# Designing a minibinder against ALG13

The target is the UDP-N-acetylglucosamine transferase subunit ALG13 from Trichosporonaceae.

Target sequence: MSTQTQTKGKTLLVTVGSTQFAELSDAVLAESTIAALRAAGVSTLIVQLGFAPIPAHVAAVVGREGGKGEVGGLRVEVMRYTGSPGEMDALMRSADGVVSHAGSGSILAALRMPRPLLVVPNDALMDDHQQELAEALKEGGYLSVSDVDQLAAGVQEMFGTQHKPFPPAKPERFAAILDETAGFV

Starting binder: MSEKEALLRFLEQLKSLVDDGESAEHFRRFIRGVRKRAMKKSPKEIRKRIREAIREYLGVDLPLSR

The predicted pose of the binder on its target:
Amino acid sequence: MSTQTQTKGKTLLVTVGSTQFAELSDAVLAESTIAALRAAGVSTLIVQLGFAPIPAHVAAVVGREGGKGEVGGLRVEVMRYTGSPGEMDALMRSADGVVSHAGSGSILAALRMPRPLLVVPNDALMDDHQQELAEALKEGGYLSVSDVDQLAAGVQEMFGTQHKPFPPAKPERFAAILDETAGFV
Amino acid sequence: MSEKEALLRFLEQLKSLVDDGESAEHFRRFIRGVRKRAMKKSPKEIRKRIREAIREYLGVDLPLSR
């Protein structure tokens, strides 16, 4: 017996950029997390995981090097890398929300677009600077933060939060300060 | 590591915050200048000015402490 839904489910994109973050991909692809994401209204899960291993229960459906299939009632797409920054931008535009490592480039891309963003820090790879940035942006109301142990709750909070719009860039002040500072080099 | 190498690492970490194409190219030129030339000002002064530049560019108050 099939049941038709009255509303389109959400697409969630999970990205690790150019890093390895097996803890994030393992957590988001865990059977319990997939069930919780479906209960939260996610119907499509796209995971870009670099060289991280694809969990066996997912690989049995999507292939060892990635692909598409149904896992736990979700449409799951797994890929190792995108071919260009434009392809990642297209994935972010296709998603209703983004889960990302704490890379500044991924953070800013999502905030400028905009897309709701949940940052999951990778303590093994993140330096103090990236951690300070993520916390400051969370405190400012621009994004959500969680660890891998609370990932499904973090996603639900992200979708339920009206994040503050990120301001547009102000290049004139930036250029002036750079030019003044270059005279000091 | 040297003070100049630490400064360059700090600057390199900030490149992705400058996402406007013209501004990004300007910042890359600035970093190349720091790399190629003898410094007239302390790395501390340069860090302070670049923190200010990034805050002005983004329009948000970030604690860029390194």

All structures here are computed, and the effect of each mutation is inferred from those predictions rather than measured.

## Helix 2 and the loop after it

The first design is F27→L, in binder helix 2, where the phenylalanine rests against the target's F174 and L178. Predicted binding is greatly reduced. The model cannot place this binder reliably, which suggests that a smaller aliphatic group is a poor substitute for the ring.

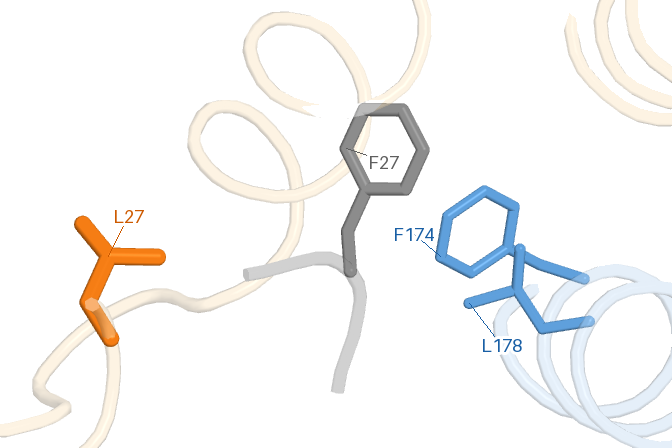
F27→L overlaid on the earlier pose beside target F174 and L178, with the old side chain gray, the new one orange and target residues blue. In every panel, a dashed line is a polar contact in that particular model; the discussion ignores those that don't recur across predictions.

Next door, H26→E replaces a histidine that touches the target's A175 and L178 and hydrogen bonds to its D179. This is predicted to be strongly deleterious. No trustworthy pose emerges, plausibly because glutamate brings a negative charge up to D179 and cannot normally donate a hydrogen bond.

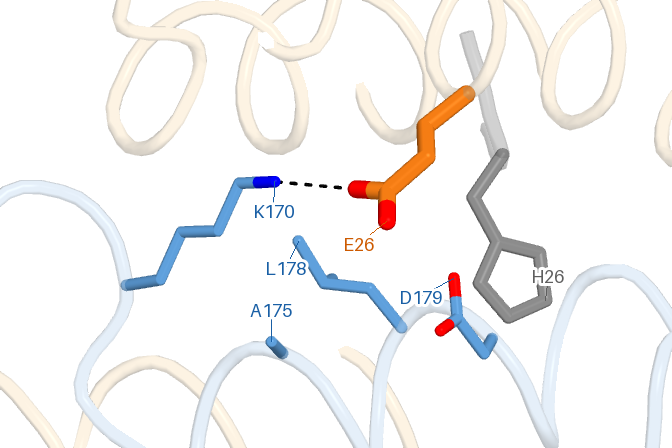
H26→E with target K170, A175, L178 and D179.

K40→P changes a lysine in the loop after helix 2 that contacts the target's V185. The modelled interface improves, and this becomes the working design. P40 lies against target A182, as does binder M39, while R37 hydrogen bonds to the A182 backbone and K41 forms a salt bridge with target E180. Some contacts with the target's tail, at F184 and V185, are given up. Proline restricts the backbone, so it may hold the loop in a shape that fits the end of the target helix.

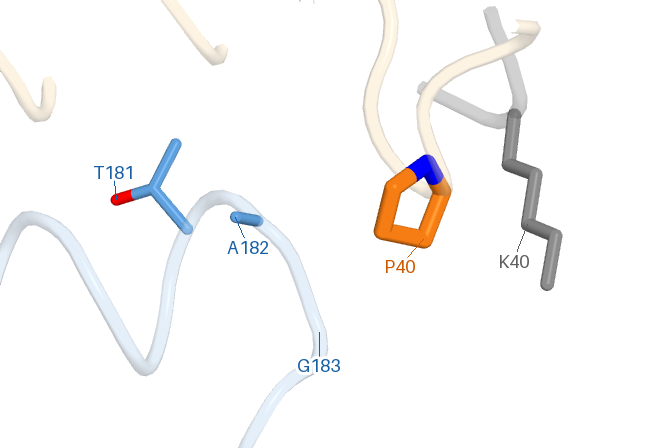
K40→P near target T181, A182 and G183, with the old binder overlaid on the new pose.

H26→Y puts a larger ring in place of the histidine facing target A175, L178 and D179. It comes out behind in the prediction, so H26 stays. Tyrosine keeps those contacts, including the hydrogen bond, but binder L14 loses target H129 and binder S65 loses its backbone hydrogen bond to target E132. The cost may lie in a shift of the whole binder.

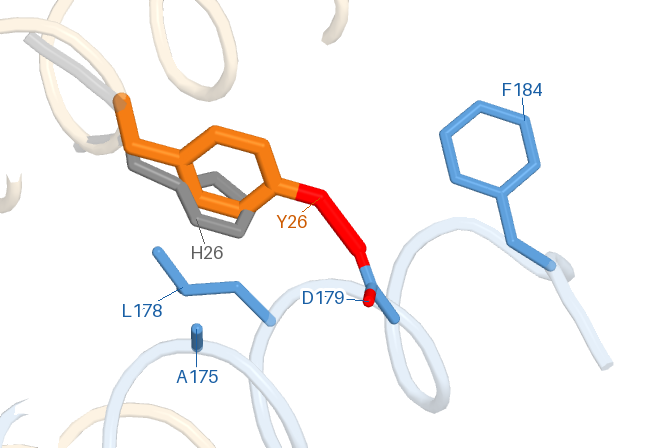
H26→Y with target A175, L178, D179 and F184.

## Hydrophobic contacts across the interface

In the binder's C-terminal loop, V60→M lengthens a valine that sits against the target's Y142, F166 and P167. The result is expected to be a weaker binder. Methionine keeps F166 and reaches L137 but leaves Y142 and P167, and the hydrogen bond from binder S65 also goes. A flexible, unbranched chain may suit this spot less well than a β-branched one.

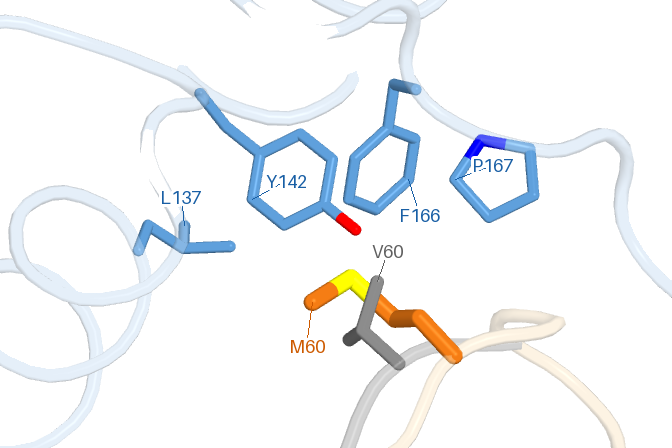
V60→M among target L137, Y142, F166 and P167.

F30→L shrinks the helix 2 ring that covers target L178, T181 and A182. The modelled interface deteriorates. Leucine no longer reaches L178, and binder R37, M39 and P40 all let go of A182 as contacts shift toward the target's tail. The ring probably both fills space and supports the loop arrangement seen with P40.

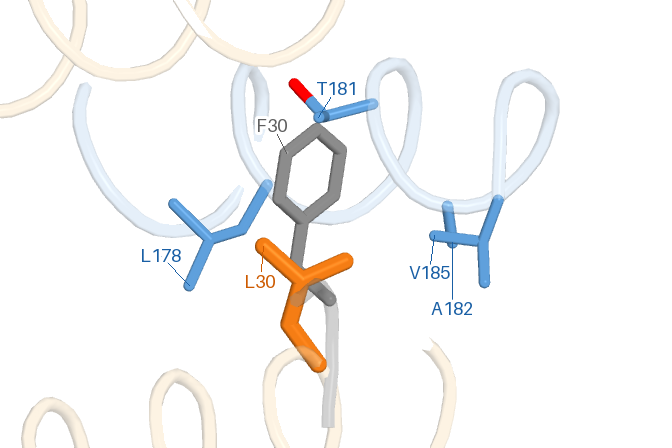
F30→L with target L178, T181, A182 and V185.

At the end of helix 3, L58→F enlarges a leucine that touches the target's L108. The mutation is predicted to be deleterious. Phenylalanine retains L108 and adds target L133, so the contacts do not explain the result, though crowding is possible.

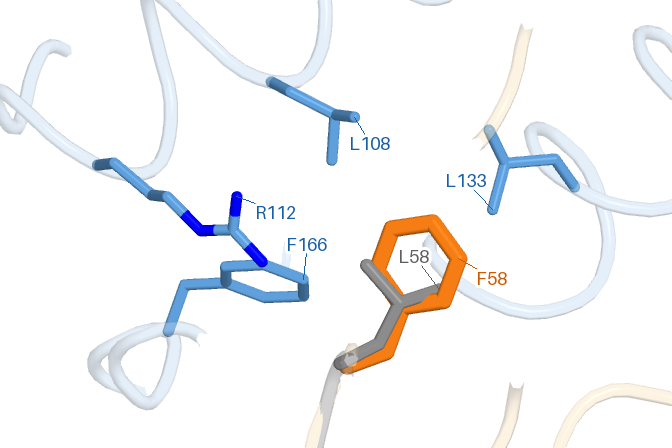
L58→F with target L108, R112, L133 and F166.

L17→Q makes a polar residue of the helix 1 leucine that meets target L133. Predicted binding is reduced. Glutamine still touches L133, and binder L62 picks up target A136 and L137. The likely cost is an amide placed against a hydrophobic side chain with no hydrogen bond to the target in return.

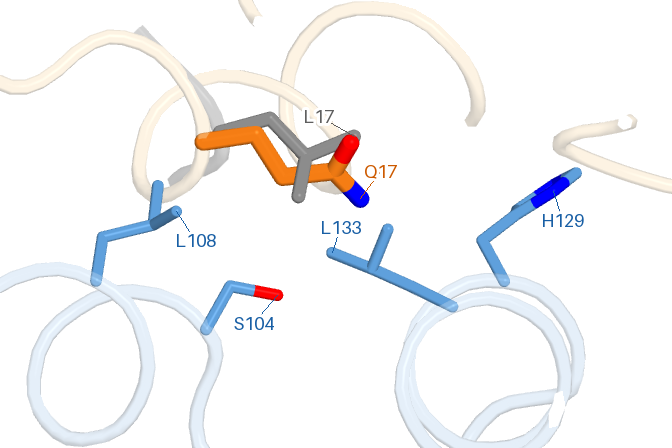
L17→Q with target S104, L108, H129 and L133.

Y57→Q alters a helix 3 tyrosine that lies on target A169 and F174 and shares a backbone hydrogen bond with target K170. This design falls behind the working design in the prediction. Glutamine still touches A169 and F174 and bonds to the K170 backbone, and its own backbone bonds to target R112. These polar links apparently do not replace the broad face of a ring. Binder V60 also loses target P167, and the S65 hydrogen bond disappears.

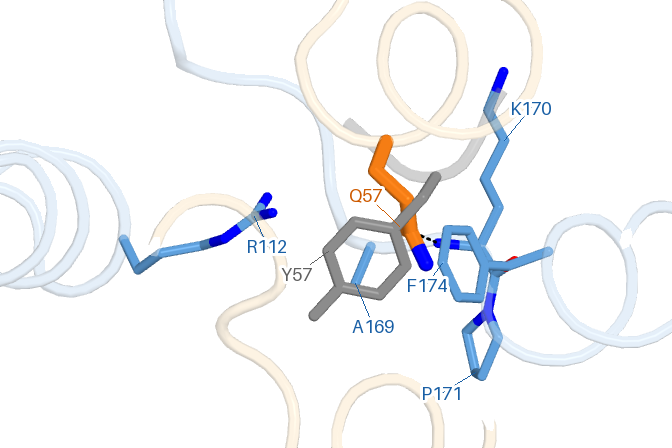
Y57→Q with target R112, A169, K170, P171 and F174.

F27→M tries a flexible hydrophobic chain where phenylalanine meets target F174 and L178. It is expected to be a far weaker binder. As with leucine, the model finds no dependable arrangement, so hydrophobicity alone seems insufficient here and the ring's size and flat shape probably matter.

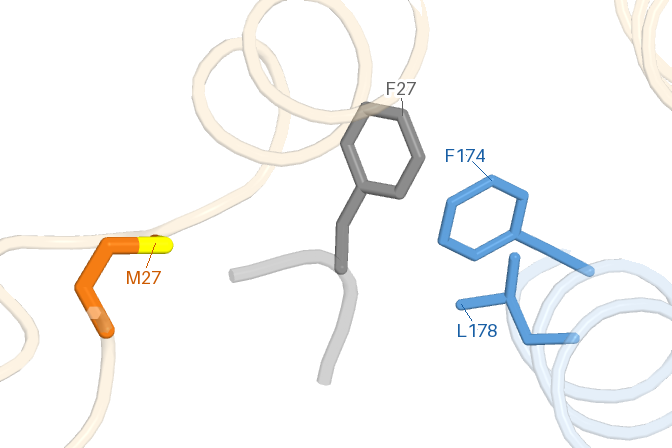
F27→M overlaid on the earlier pose beside target F174 and L178.

## The central loop and helix 1

The working design still carries only K40→P. M39→E puts a charge on the neighboring loop residue, which touches target A182. The modelled interface gets worse. Glutamate makes no consistent contact with the target, binder R37 and P40 also lose A182, and contacts drift back to target V185. Methionine may help seat the loop on this small nonpolar patch, where a carboxylate would prefer water.

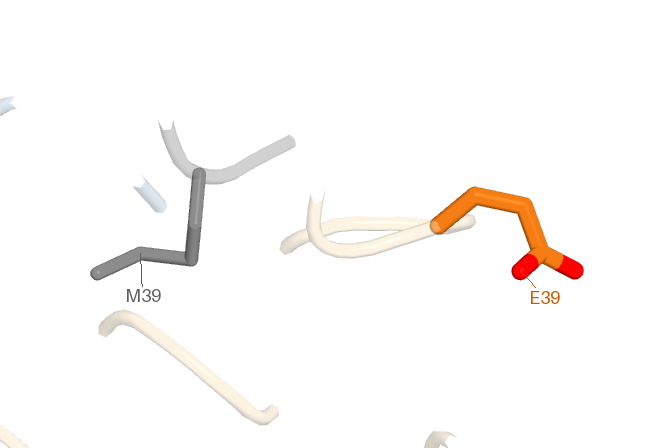
M39→E with the old binder overlaid on the new pose and no target residue near enough to draw.

Back in helix 1, L17→F substitutes a ring for the leucine on target L133. The mutation is predicted to be beneficial and joins K40→P in the working design. Phenylalanine keeps L133 and extends to target S104 and H129. Together with the glutamine result, this suggests room for a large hydrophobic group.

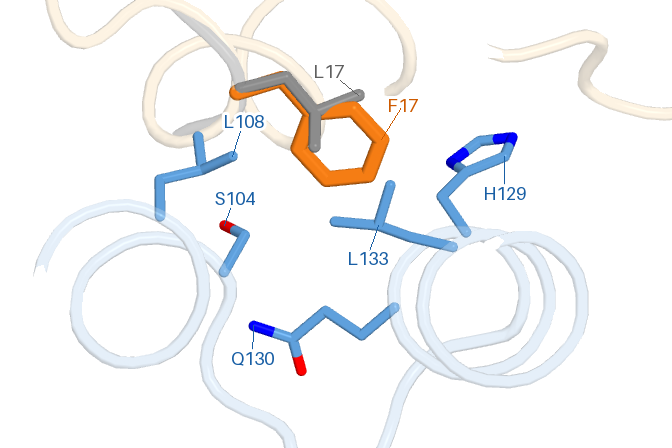
L17→F with target S104, L108, H129, Q130 and L133.

## Around the target's D179, F166 and F174

H26→Y now goes onto the F17 background, again replacing the histidine on target A175, L178 and D179. Predicted binding is essentially unchanged, and H26 is retained. Tyrosine preserves the D179 hydrogen bond, while binder F30, R37 and M39 lose target A182 and contacts with target V185 return. The earlier loss at target H129 does not recur, perhaps because F17 steadies that side. A mutation's effect can evidently depend on its background.

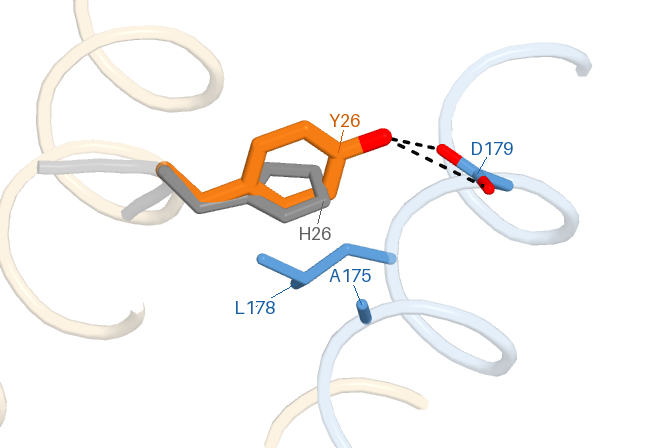
H26→Y on the F17 background, with target A175, L178 and D179.

V60→I adds a carbon to the loop valine, which in the current working design touches target L137 and F166. It is predicted to be neutral, so valine stays. Isoleucine keeps both contacts and adds target Y142 and P167, with no clear payoff. Its being tolerated where methionine is not fits a preference for β-branching.

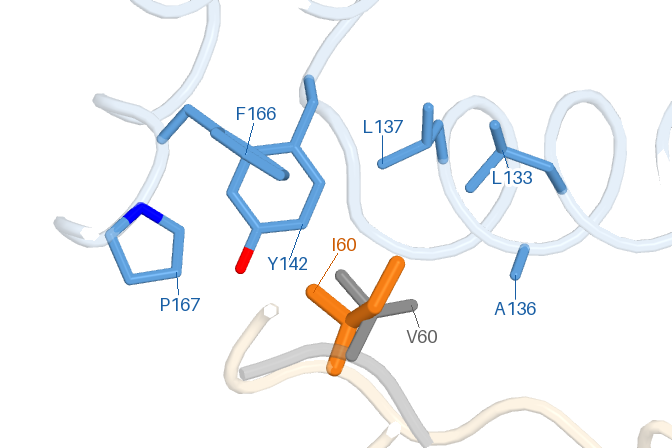
V60→I with target L133, A136, L137, Y142, F166 and P167.

In helix 2, S23→N enlarges a serine that sits against target F174. The design comes out far behind in the prediction. Asparagine keeps F174 and gains a hydrogen bond to the backbone of target P171, but binder Q13 loses its hydrogen bond to target H129, and binder D19 and R49 no longer pack against target R112 and I177, respectively. The extra bulk may push the binder out of position, which a new hydrogen bond cannot make up for.

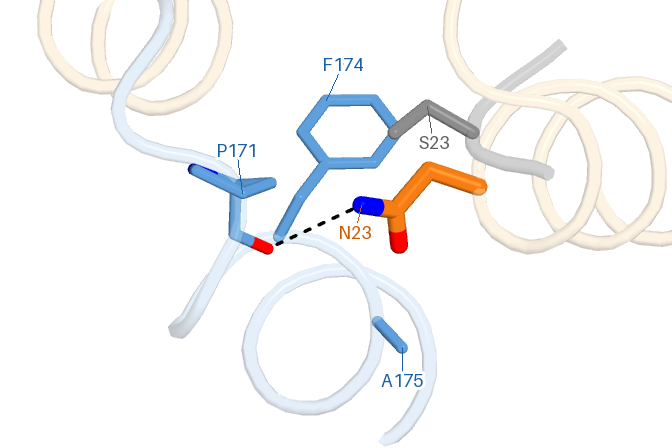
S23→N with target P171, F174 and A175.

## The interface as a whole

The best design is L17→F + K40→P, with a confidently modelled interface and much better predicted binding than the start.

Final binder: MSEKEALLRFLEQLKSFVDDGESAEHFRRFIRGVRKRAMPKSPKEIRKRIREAIREYLGVDLPLSR

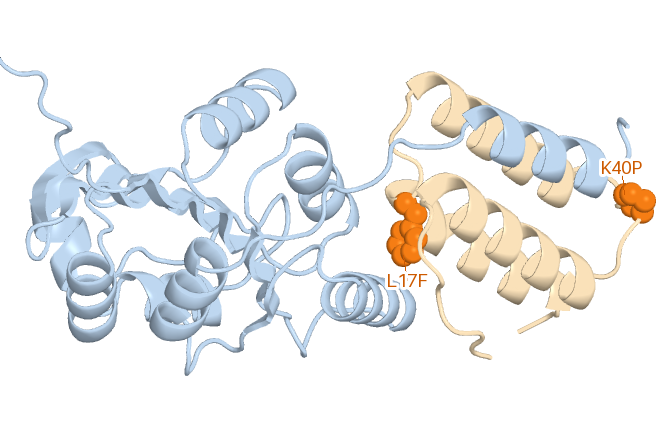
The final complex, with the target pale blue, the binder pale orange and the side chains changed from the start as orange spheres.

The predictions favor aromatic coverage of the target helix that carries F174 and L178. Binder F27 is especially sensitive, and F30 and Y57 both fare better than the smaller residues tried. Beside them, position 23 does best with its small serine. Position 26 appears to need a hydrogen bond donor for target D179, with histidine the safer choice and tyrosine tolerated in one background.

At the end of that helix, the predictions favor P40 and a nonpolar M39 against target A182. On the other side of the interface, they favor phenylalanine at 17 against target S104, H129 and L133, leucine at 58 against target L108, and valine or isoleucine at 60 against target F166. The binder's salt bridges from D19 to target R112, and from K41 and R49 to target E180, are present in the final model but not tested directly.

The changes to avoid are an acid facing D179, polar or charged residues on the hydrophobic patches, loss of the aromatic rings, and extra bulk at 23 or 58. A new contact alone is a poor guide, since several designs gain one and are still predicted to bind more weakly.